User: The target is the chemotaxis protein CheW from Halobacteriaceae: MAAVAAYQVLEFELGGKRYCVALEAVDEIVTNENEITEIPQAPAEVVGVTDLRGETTTIIDPRRALGLSTGAEAKYVVVFATDEEPIGWLIEDVSQVAAHEERALDESVATDAVNGVFKREETFSIWVDPTSIHDTALEAT

The starting antibody Fv, numbered sequentially along each chain, is: VH: EVKLVESGGGLVKPGGSLKLSCTASGITLDILFASWVRQIPEKRLEWVASIFYKDEAYYPDSVKGRFTISRDNVRNILYLQMSSLRSEDTALYYCARNLALKYWGQGTLVTVSS VL: DIVMTQAAFSNPVTLGTSASISCRSTKSPLSSYGPIPLYWYLQKPGQSPQLLIYQLSRRASGVPDRFSSSGSGTDFTLRISRVEAEDVGVYYCAQWDGLLITFGGGTKLEIK

Folding the sequences together gives this model.
């Protein structure tokens, strides 16, 4: 049965915890193998820019925006399309694509950057809003 | 630029099997989502298989149980194993990548005929 | 099963004028939580399909701003202002329902 309120999300690891974003917000995922050129005086969340197949992509480390440890290697980049240039997030690992029912969503913990948490048995997935994180990270630039 | 090249098409009898391949090249490749889409020339497009990261596969009812999508991430090759082929499976088979199907190959023709 | 319905032909248009292509779905793709998974593709004669519009209204890279898309409920429209000769082809709408993809039957744009 296809539920209208089912949430399709991309789940990934940041700081030892599982996070997710709406699947349709994701443009692509690539391995973190391109050189990143640092931008002087950029906000702390902005790692720099990279050239992704001829298109300049701003690279953000969402762990910095979420107050998480940045010690673990970021193996992948999740790319989001925007009205201007693409934005990529450094993520530690890709977990899965998941579907969550509406009743699994706990919005009582929502913040500007966090829409809520999906609970599933003994695990949870923190649902973040990419636009909120991008707006905060890039307003000083 | 991302370049997708399909191969393995050809003539096969009803009830037969065929394995299609799609090679992908480019500086950095999308690893999240890949699909096969087919088309009878000048007719509608029909999605026939998708594969997500960690090899979760999806199919429409028209091919479920007969087609299997798989991939080799080391060599960047996407496969479509087709079995129990029928005349209505005759089509040009495209490899497509990206969640929005942004990248398409040129297609490989499969003809199922006695 | 989702069915996406398009007329097989557009009204023929004169170069430089506007064209509209309609798409109707049996299930609304509208979502309360994220981008709307409604897509448009163009297949020019002899070519593979190419992405024009994703997420209802966002233009793919390299697509001119004379292409736009809108809609609500189950009814969606692709608009082409200032139609050019290179716009000839078949336009497909598509809906992504979870991980499943459904294409419309395609609408052929014809120039007078």
């Amino acid at each position: 049965m296809a539920a209208v309120a089912a949430y399709q999300v991309l789940e990934f690891e940041l700081g030892g915890k599982r996070y997710c974003v709406a699947l349709e917000a994701v443009d692509e995922i690539v391995t973190n193998e391109n050189e990143i050129t640092e931008i002087p005086q950029a906000p702390a969340e902005v790692v720099g820019v990279t050239d992704l197949r001829g298109e300049t992509t701003t690279i953000i480390d969402p762990r910095r925006a979420l107050g998480l440890s940045t010690g673990a290697e970021a193996k992948y980049v999740v790319v989001f399309a925007t009205d201007e240039e693409p934005i990529g997030w450094l993520i530690e690992d890709v977990s899965q694509v998941a579907a969550h029912e509406e009743r699994a969503l706990d919005e009582s913990v929502a913040t500007d950057a966090v829409n809520g948490v999906f609970k599933r048995e003994e695990t949870f997935s923190i649902w973040v809003d990419p636009t909120s994180i991008h707006d905060t990270a890039l307003e000083a630039t | 630029e991302v370049k997708l090249v399909e191969s393995g098409g050809g003539l096969v009898k009803p009830g037969g099997s065929l394995k299609l391949s799609c090679t992908a090249s480019g500086i950095t490749l999308d690893i999240l989502f890949a699909s096969w889409v087919r088309q009878i020339p000048e007719k509608r497009l029909e999605w026939v298989a998708s594969i997500f990261y960690k090899d979760e596969a999806y199919y429409p009812d028209s091919v479920k149980g007969r087609f299997t999508i798989s991939r080799d991430n080391v060599r960047n090759i996407l496969y479509l194993q087709m079995s129990s082929l029928r005349s209505e499976d005759t089509a040009l088979y495209y490899c497509a990548r990206n969640l929005a199907l942004k990248y398409w190959g040129q297609g490989t023709l499969v003809t199922v005929s006695s | 099963d989702i069915v996406m319905t398009q007329a097989a032909f557009s009204n023929p248009v004169t170069l430089g004028t506007s064209a509209s292509i309609s798409c109707r779905s049996t299930k609304s793709p509208l979502s309360s939580y994220g981008p709307i998974p409604l897509y448009w593709y163009l297949q020019k004669p002899g070519q593979s399909p190419q992405l024009l519009i994703y997420q209802l209204s966002r233009r793919a890279s390299g697509v001119p701003d004379r292409f736009s898309s809108s809609g609500s409920g189950t009814d969606f429209t692709l608009r082409i202002s200032r139609v050019e000769a290179e716009d000839v082809g078949v336009y497909y709408c598509a809906q992504w329902d979870g991980l499943l993809i459904t294409f419309g039957g395609g609408t052929k744009l014809e120039i007078k």

How does it sit?

Expert: The heavy-chain loops cover target V26 to V30 and reach R53, Y76, V94 and V97. The light-chain loops meet target Y7, Q8, W127, A22 to A25 and A81 to D83. All structures here, and every gain, loss or tie, are computed rather than measured.

User: Are heavy-chain I31T and light-chain Y33T together tolerated without loss of affinity?

Expert: No, predicted affinity falls. The isoleucine packs on target I29 and Y76, while the tyrosine lies against Y7, A22 and W127 and hydrogen-bonds to the Q8 backbone. The mutant has no reliable pose, and neither change can be blamed alone.

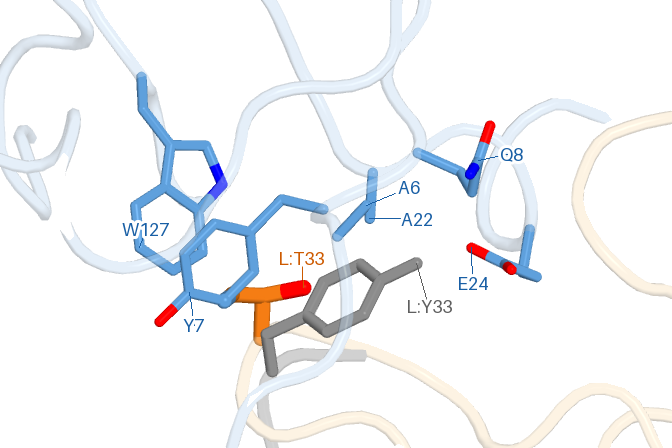
Light-chain Y33T near target Y7 and W127, with the old side chain gray, the new one orange and target residues blue. Here and below, any dashes link polar atoms that lie close in one sampled model; some don't hold up in repeat predictions, and the text doesn't count them.

User: If light-chain Y33D were the only difference, would binding remain the same?

Expert: No, predicted binding drops sharply, with no convincing placement. Aspartate gives up the ring's packing and may bring unwelcome negative charge near target E24.

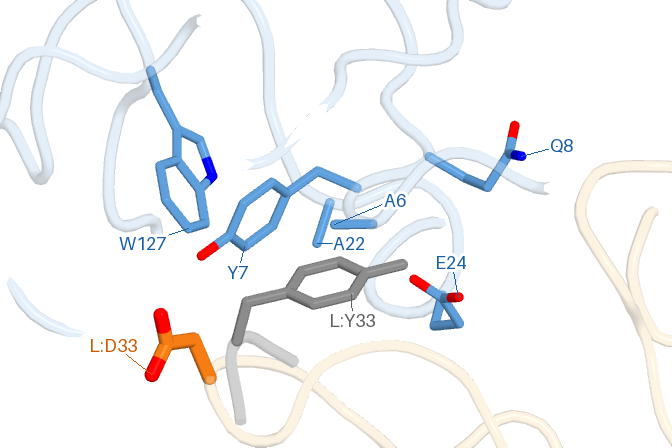
Light-chain Y33D near target Y7, E24 and W127.

User: Does heavy-chain F52R weaken or strengthen the association?

Expert: Neither, in the prediction. Arginine keeps the phenylalanine's contact with target V97, plausibly through its long hydrocarbon stem, and adds a hydrogen bond to Q8. The starting design remains the best so far.

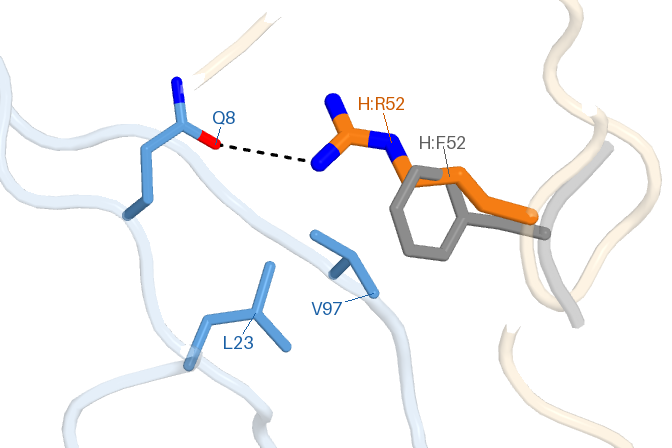
Heavy-chain F52R with target Q8 and V97.

User: What would you anticipate from heavy-chain Y103A?

Expert: Essentially no difference in predicted binding, so it is not kept. The hydrogen bond to target R53 goes, while heavy-chain R97 gains a salt bridge to target E28, which may compensate.

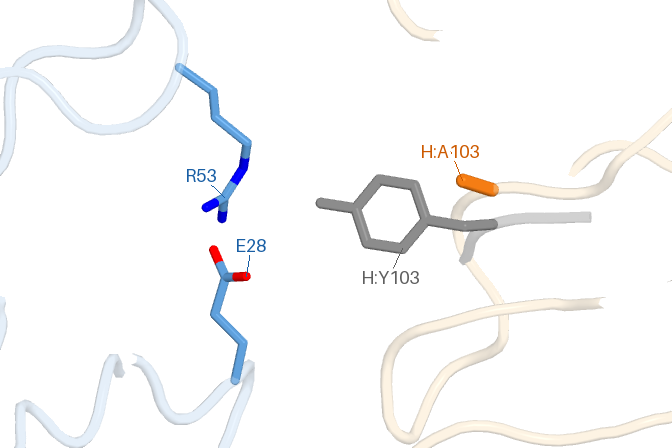
Heavy-chain Y103A near target E28 and R53.

User: Would a mutant with heavy-chain I31P and light-chain Y33N lose grip?

Expert: No, its predicted grip tightens, making it the best design so far. Proline loses the backbone hydrogen bond to target I29 and only grazes T31. Asparagine retains just the packing on target W127. Meanwhile, heavy-chain F52 gains contact with target I29 and V94. That repacking may help, but the credit belongs to the pair.

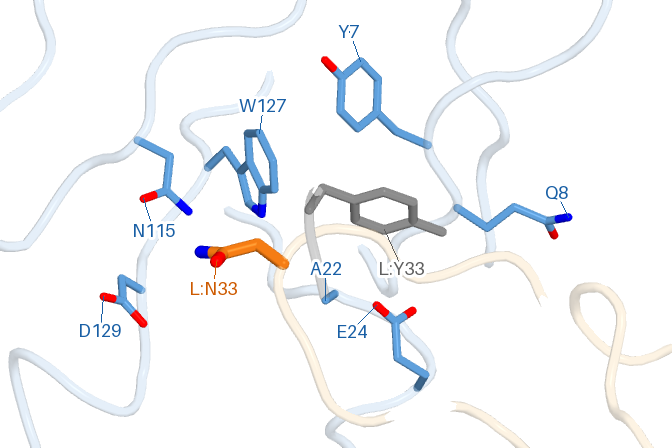
Light-chain Y33N near target Y7 and W127.

User: What is the expected outcome of light-chain S32G against this new best?

Expert: Binding is likely much impaired. Serine in this CDR-L1 position touches target Y7 and A22 and hydrogen-bonds with Q8 and E24. Glycine leaves no dependable pose, perhaps because it removes the side chain and loosens the loop.

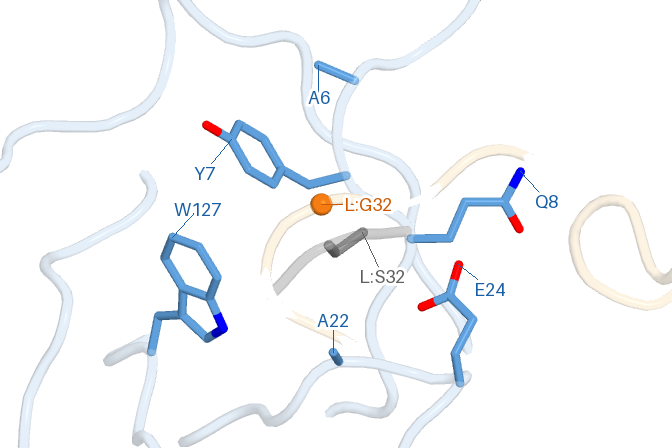
Light-chain S32G near target Y7, Q8, A22 and E24.

User: Is heavy-chain G26A tolerated?

Expert: Yes, with predicted affinity about unchanged, and it is not carried forward. Glycine only brushes target R53 and alanine makes no lasting contact, so this spot seems peripheral.

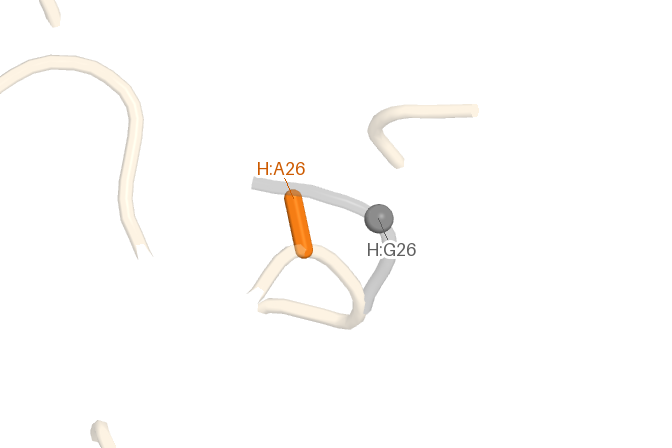
Heavy-chain G26A, with no target residue close enough to draw.

User: With light-chain R58K as the only difference, would binding stay the same?

Expert: No, it is predicted to decrease. Lysine preserves the salt bridge to target D83 and the packing on A81, but loses both packing and a backbone hydrogen bond at T82. Arginine's broad guanidinium group apparently offers more than charge.

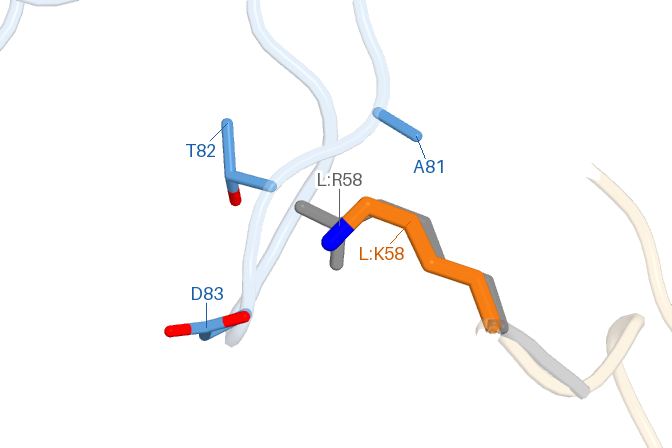
Light-chain R58K with target A81, T82 and D83.

User: Does heavy-chain F52V weaken or strengthen the association?

Expert: It weakens it greatly in the prediction. In the best design so far, this CDR-H2 ring spans target L10, I29, V94, Q96 and V97. Valine is hydrophobic too, but probably too short to cover that patch, and no trustworthy pose emerges.

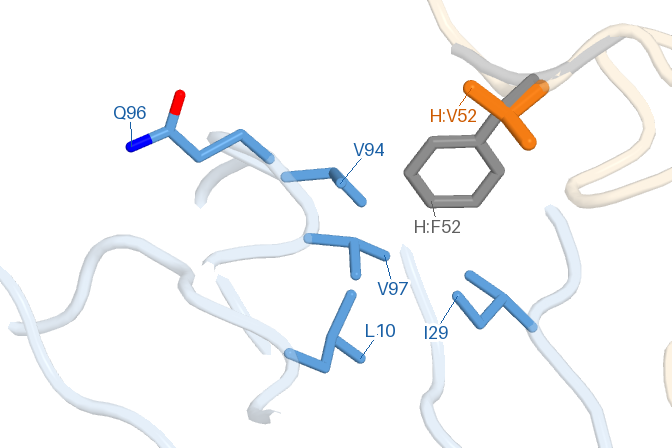
Heavy-chain F52V laid onto the earlier design's pose, with target L10, I29, V94 and V97.

User: What would you anticipate from heavy-chain A100R?

Expert: A large predicted improvement, and it becomes the best design so far. Alanine hardly reaches target D27. Arginine extends from CDR-H3 to form salt bridges with target E24 and D27 and hydrogen bonds to the E24 and V26 backbone. Light-chain Y39 also gains a hydrogen bond to target E24. A long, positive side chain seems well matched to this acidic stretch.

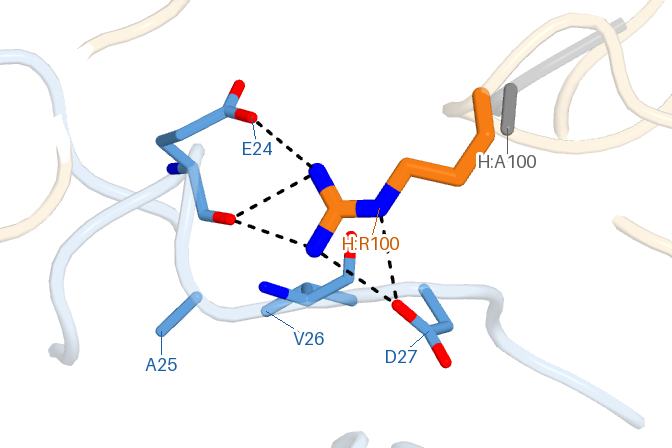
Heavy-chain A100R with target E24, V26 and D27.

User: Would a heavy-chain Y103R mutant lose grip?

Expert: Yes, its predicted grip loosens. Tyrosine now only skims target R53. Arginine makes a salt bridge to target E28 but sits close to the positive R53, and repulsion may outweigh the gain.

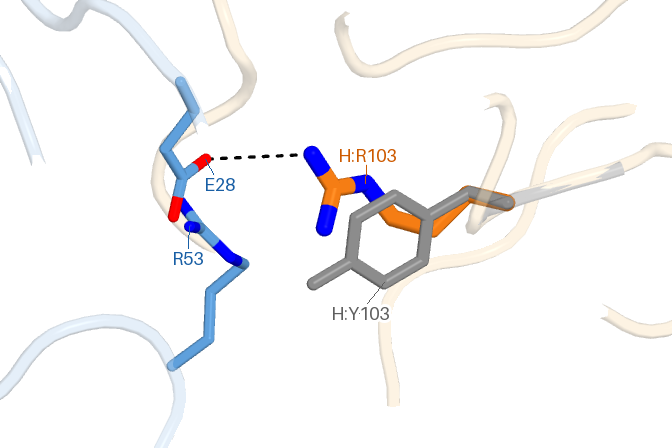
Heavy-chain Y103R with target E28 and R53.

User: What is expected from heavy-chain L99Y with light-chain Y39H?

Expert: Binding is likely far weaker. The new tyrosine trades leucine's packing on target V26 and D27 for contacts with L23 and E24. Histidine keeps a hydrogen bond to target E24 but no longer packs on it. Heavy-chain R100 also loses packing on target D27, so the pair may disturb its surroundings, though their separate effects are unknown.

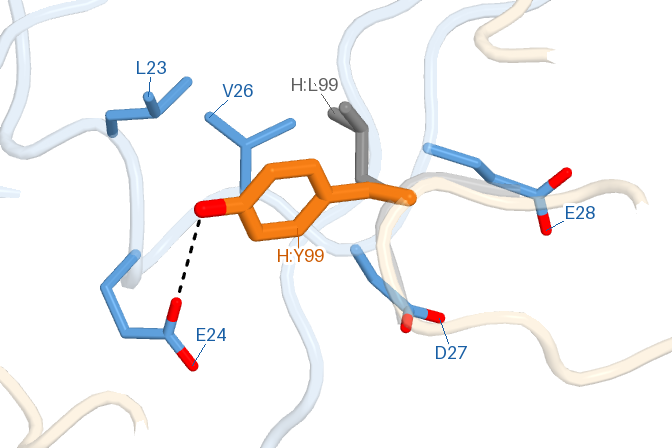
Heavy-chain L99Y near target L23, E24, V26 and D27.

User: Is light-chain P37V tolerated?

Expert: No, much of the predicted affinity is lost. Proline rests on target E24, whereas valine makes no stable contact. The salt bridge from heavy-chain R100 to target E24 also disappears, as does CDR-L1 packing on target Y7 and W127. Proline's rigidity may hold this region in shape.

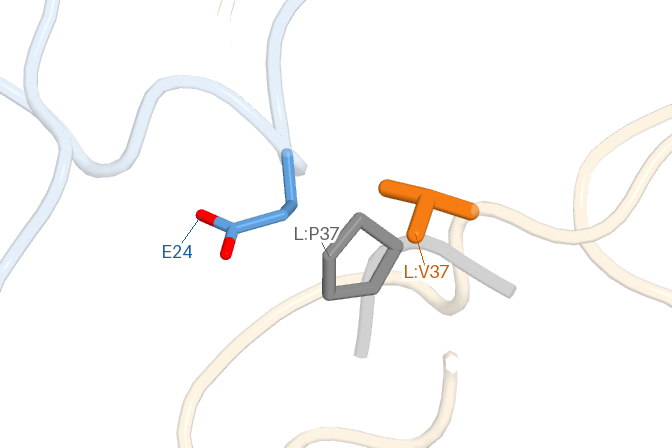
Light-chain P37V beside target E24.

User: If heavy-chain F52Q were the only difference, would binding remain the same?

Expert: No, predicted binding falls steeply. Glutamine abandons target L10, I29 and V94 and only grazes Q96 and V97, and the pose shifts. Since arginine is tolerated in the starting design, the patch may need reach and packing surface more than a ring as such.

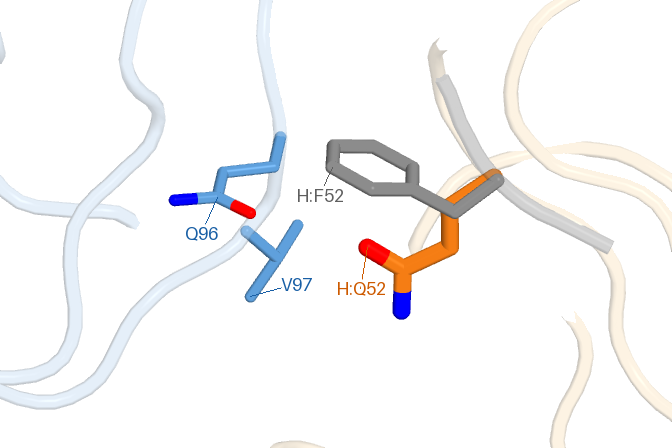
Heavy-chain F52Q with target Q96 and V97, the old binder laid onto the new pose.

User: Does light-chain G98P weaken or strengthen the association?

Expert: It is predicted to weaken it severely. Glycine makes only faint contact with target Q8 and L23, while proline packs on Q8 and V97. The contacts do not explain the loss; proline may strain the CDR-L3 backbone.

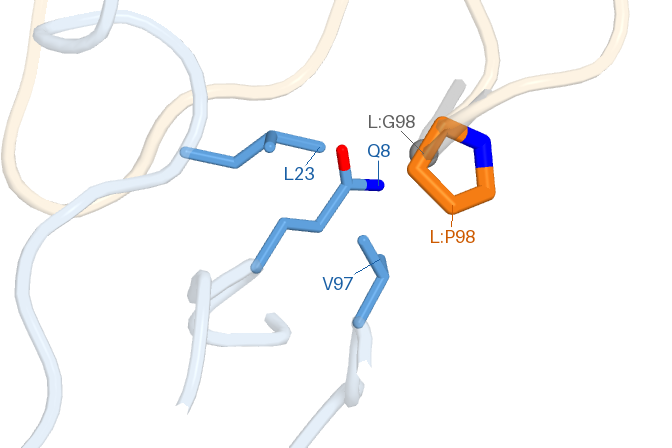
Light-chain G98P with target Q8, L23 and V97.

User: What would you anticipate from heavy-chain L32W?

Expert: An improvement in predicted binding, and it is kept. Leucine touches target I29, Y76 and V94. Tryptophan instead lies along target V26 to I29 and hydrogen-bonds to the D27 backbone, while heavy-chain P31 picks up target I29 and Y76. The broad indole, with its NH donor, seems to suit this stretch, even though heavy-chain L99 loses contact there.

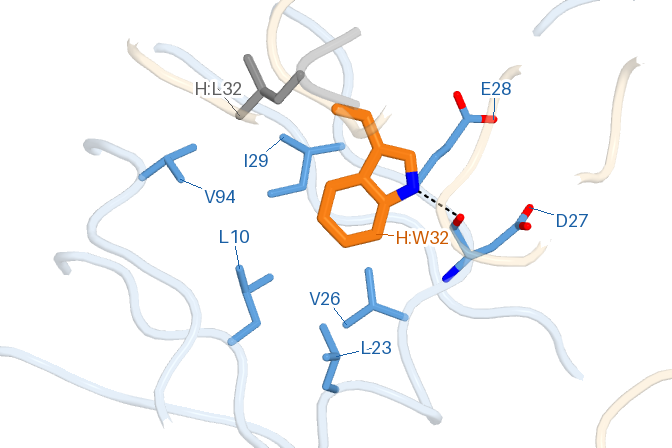
Heavy-chain L32W with target V26, D27, E28 and I29.

User: Which design is best overall?

Expert: The one with heavy-chain I31P, L32W and A100R and light-chain Y33N. It has a confidently modelled interface and is predicted to bind far better than the start: VH: EVKLVESGGGLVKPGGSLKLSCTASGITLDPWFASWVRQIPEKRLEWVASIFYKDEAYYPDSVKGRFTISRDNVRNILYLQMSSLRSEDTALYYCARNLRLKYWGQGTLVTVSS VL: DIVMTQAAFSNPVTLGTSASISCRSTKSPLSSNGPIPLYWYLQKPGQSPQLLIYQLSRRASGVPDRFSSSGSGTDFTLRISRVEAEDVGVYYCAQWDGLLITFGGGTKLEIK

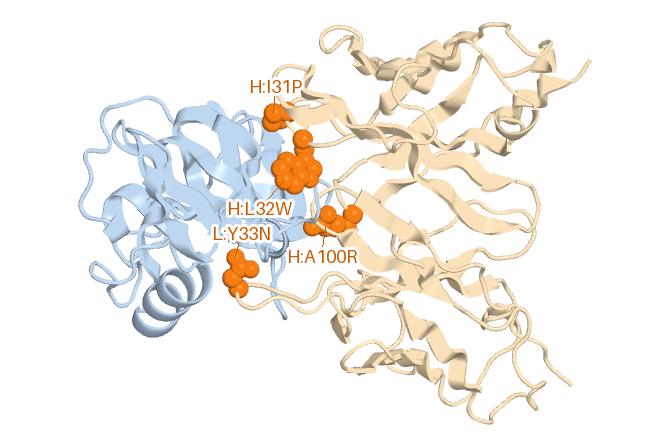
The final complex, with the target pale blue, the binder pale orange and the changed side chains as orange spheres.

User: What does this target want from a binder?

Expert: The predictions favor positive charge facing target E24 and D27, especially arginine at heavy-chain 100, and arginine at light-chain 58 facing target D83. They favor large packing side chains too: tryptophan at heavy-chain 32 along target V26 to I29, and phenylalanine at heavy-chain 52 over target V94 and V97. Light-chain S32, P37 and G98 appear worth preserving, possibly for loop shape, and heavy-chain P31 with light-chain N33 is supported only as a pair.

They disfavor valine or glutamine at heavy-chain 52, aspartate at light-chain 33, heavy-chain Y99 combined with light-chain H39, and arginine at heavy-chain 103, where an added salt bridge comes with a like charge next to target R53.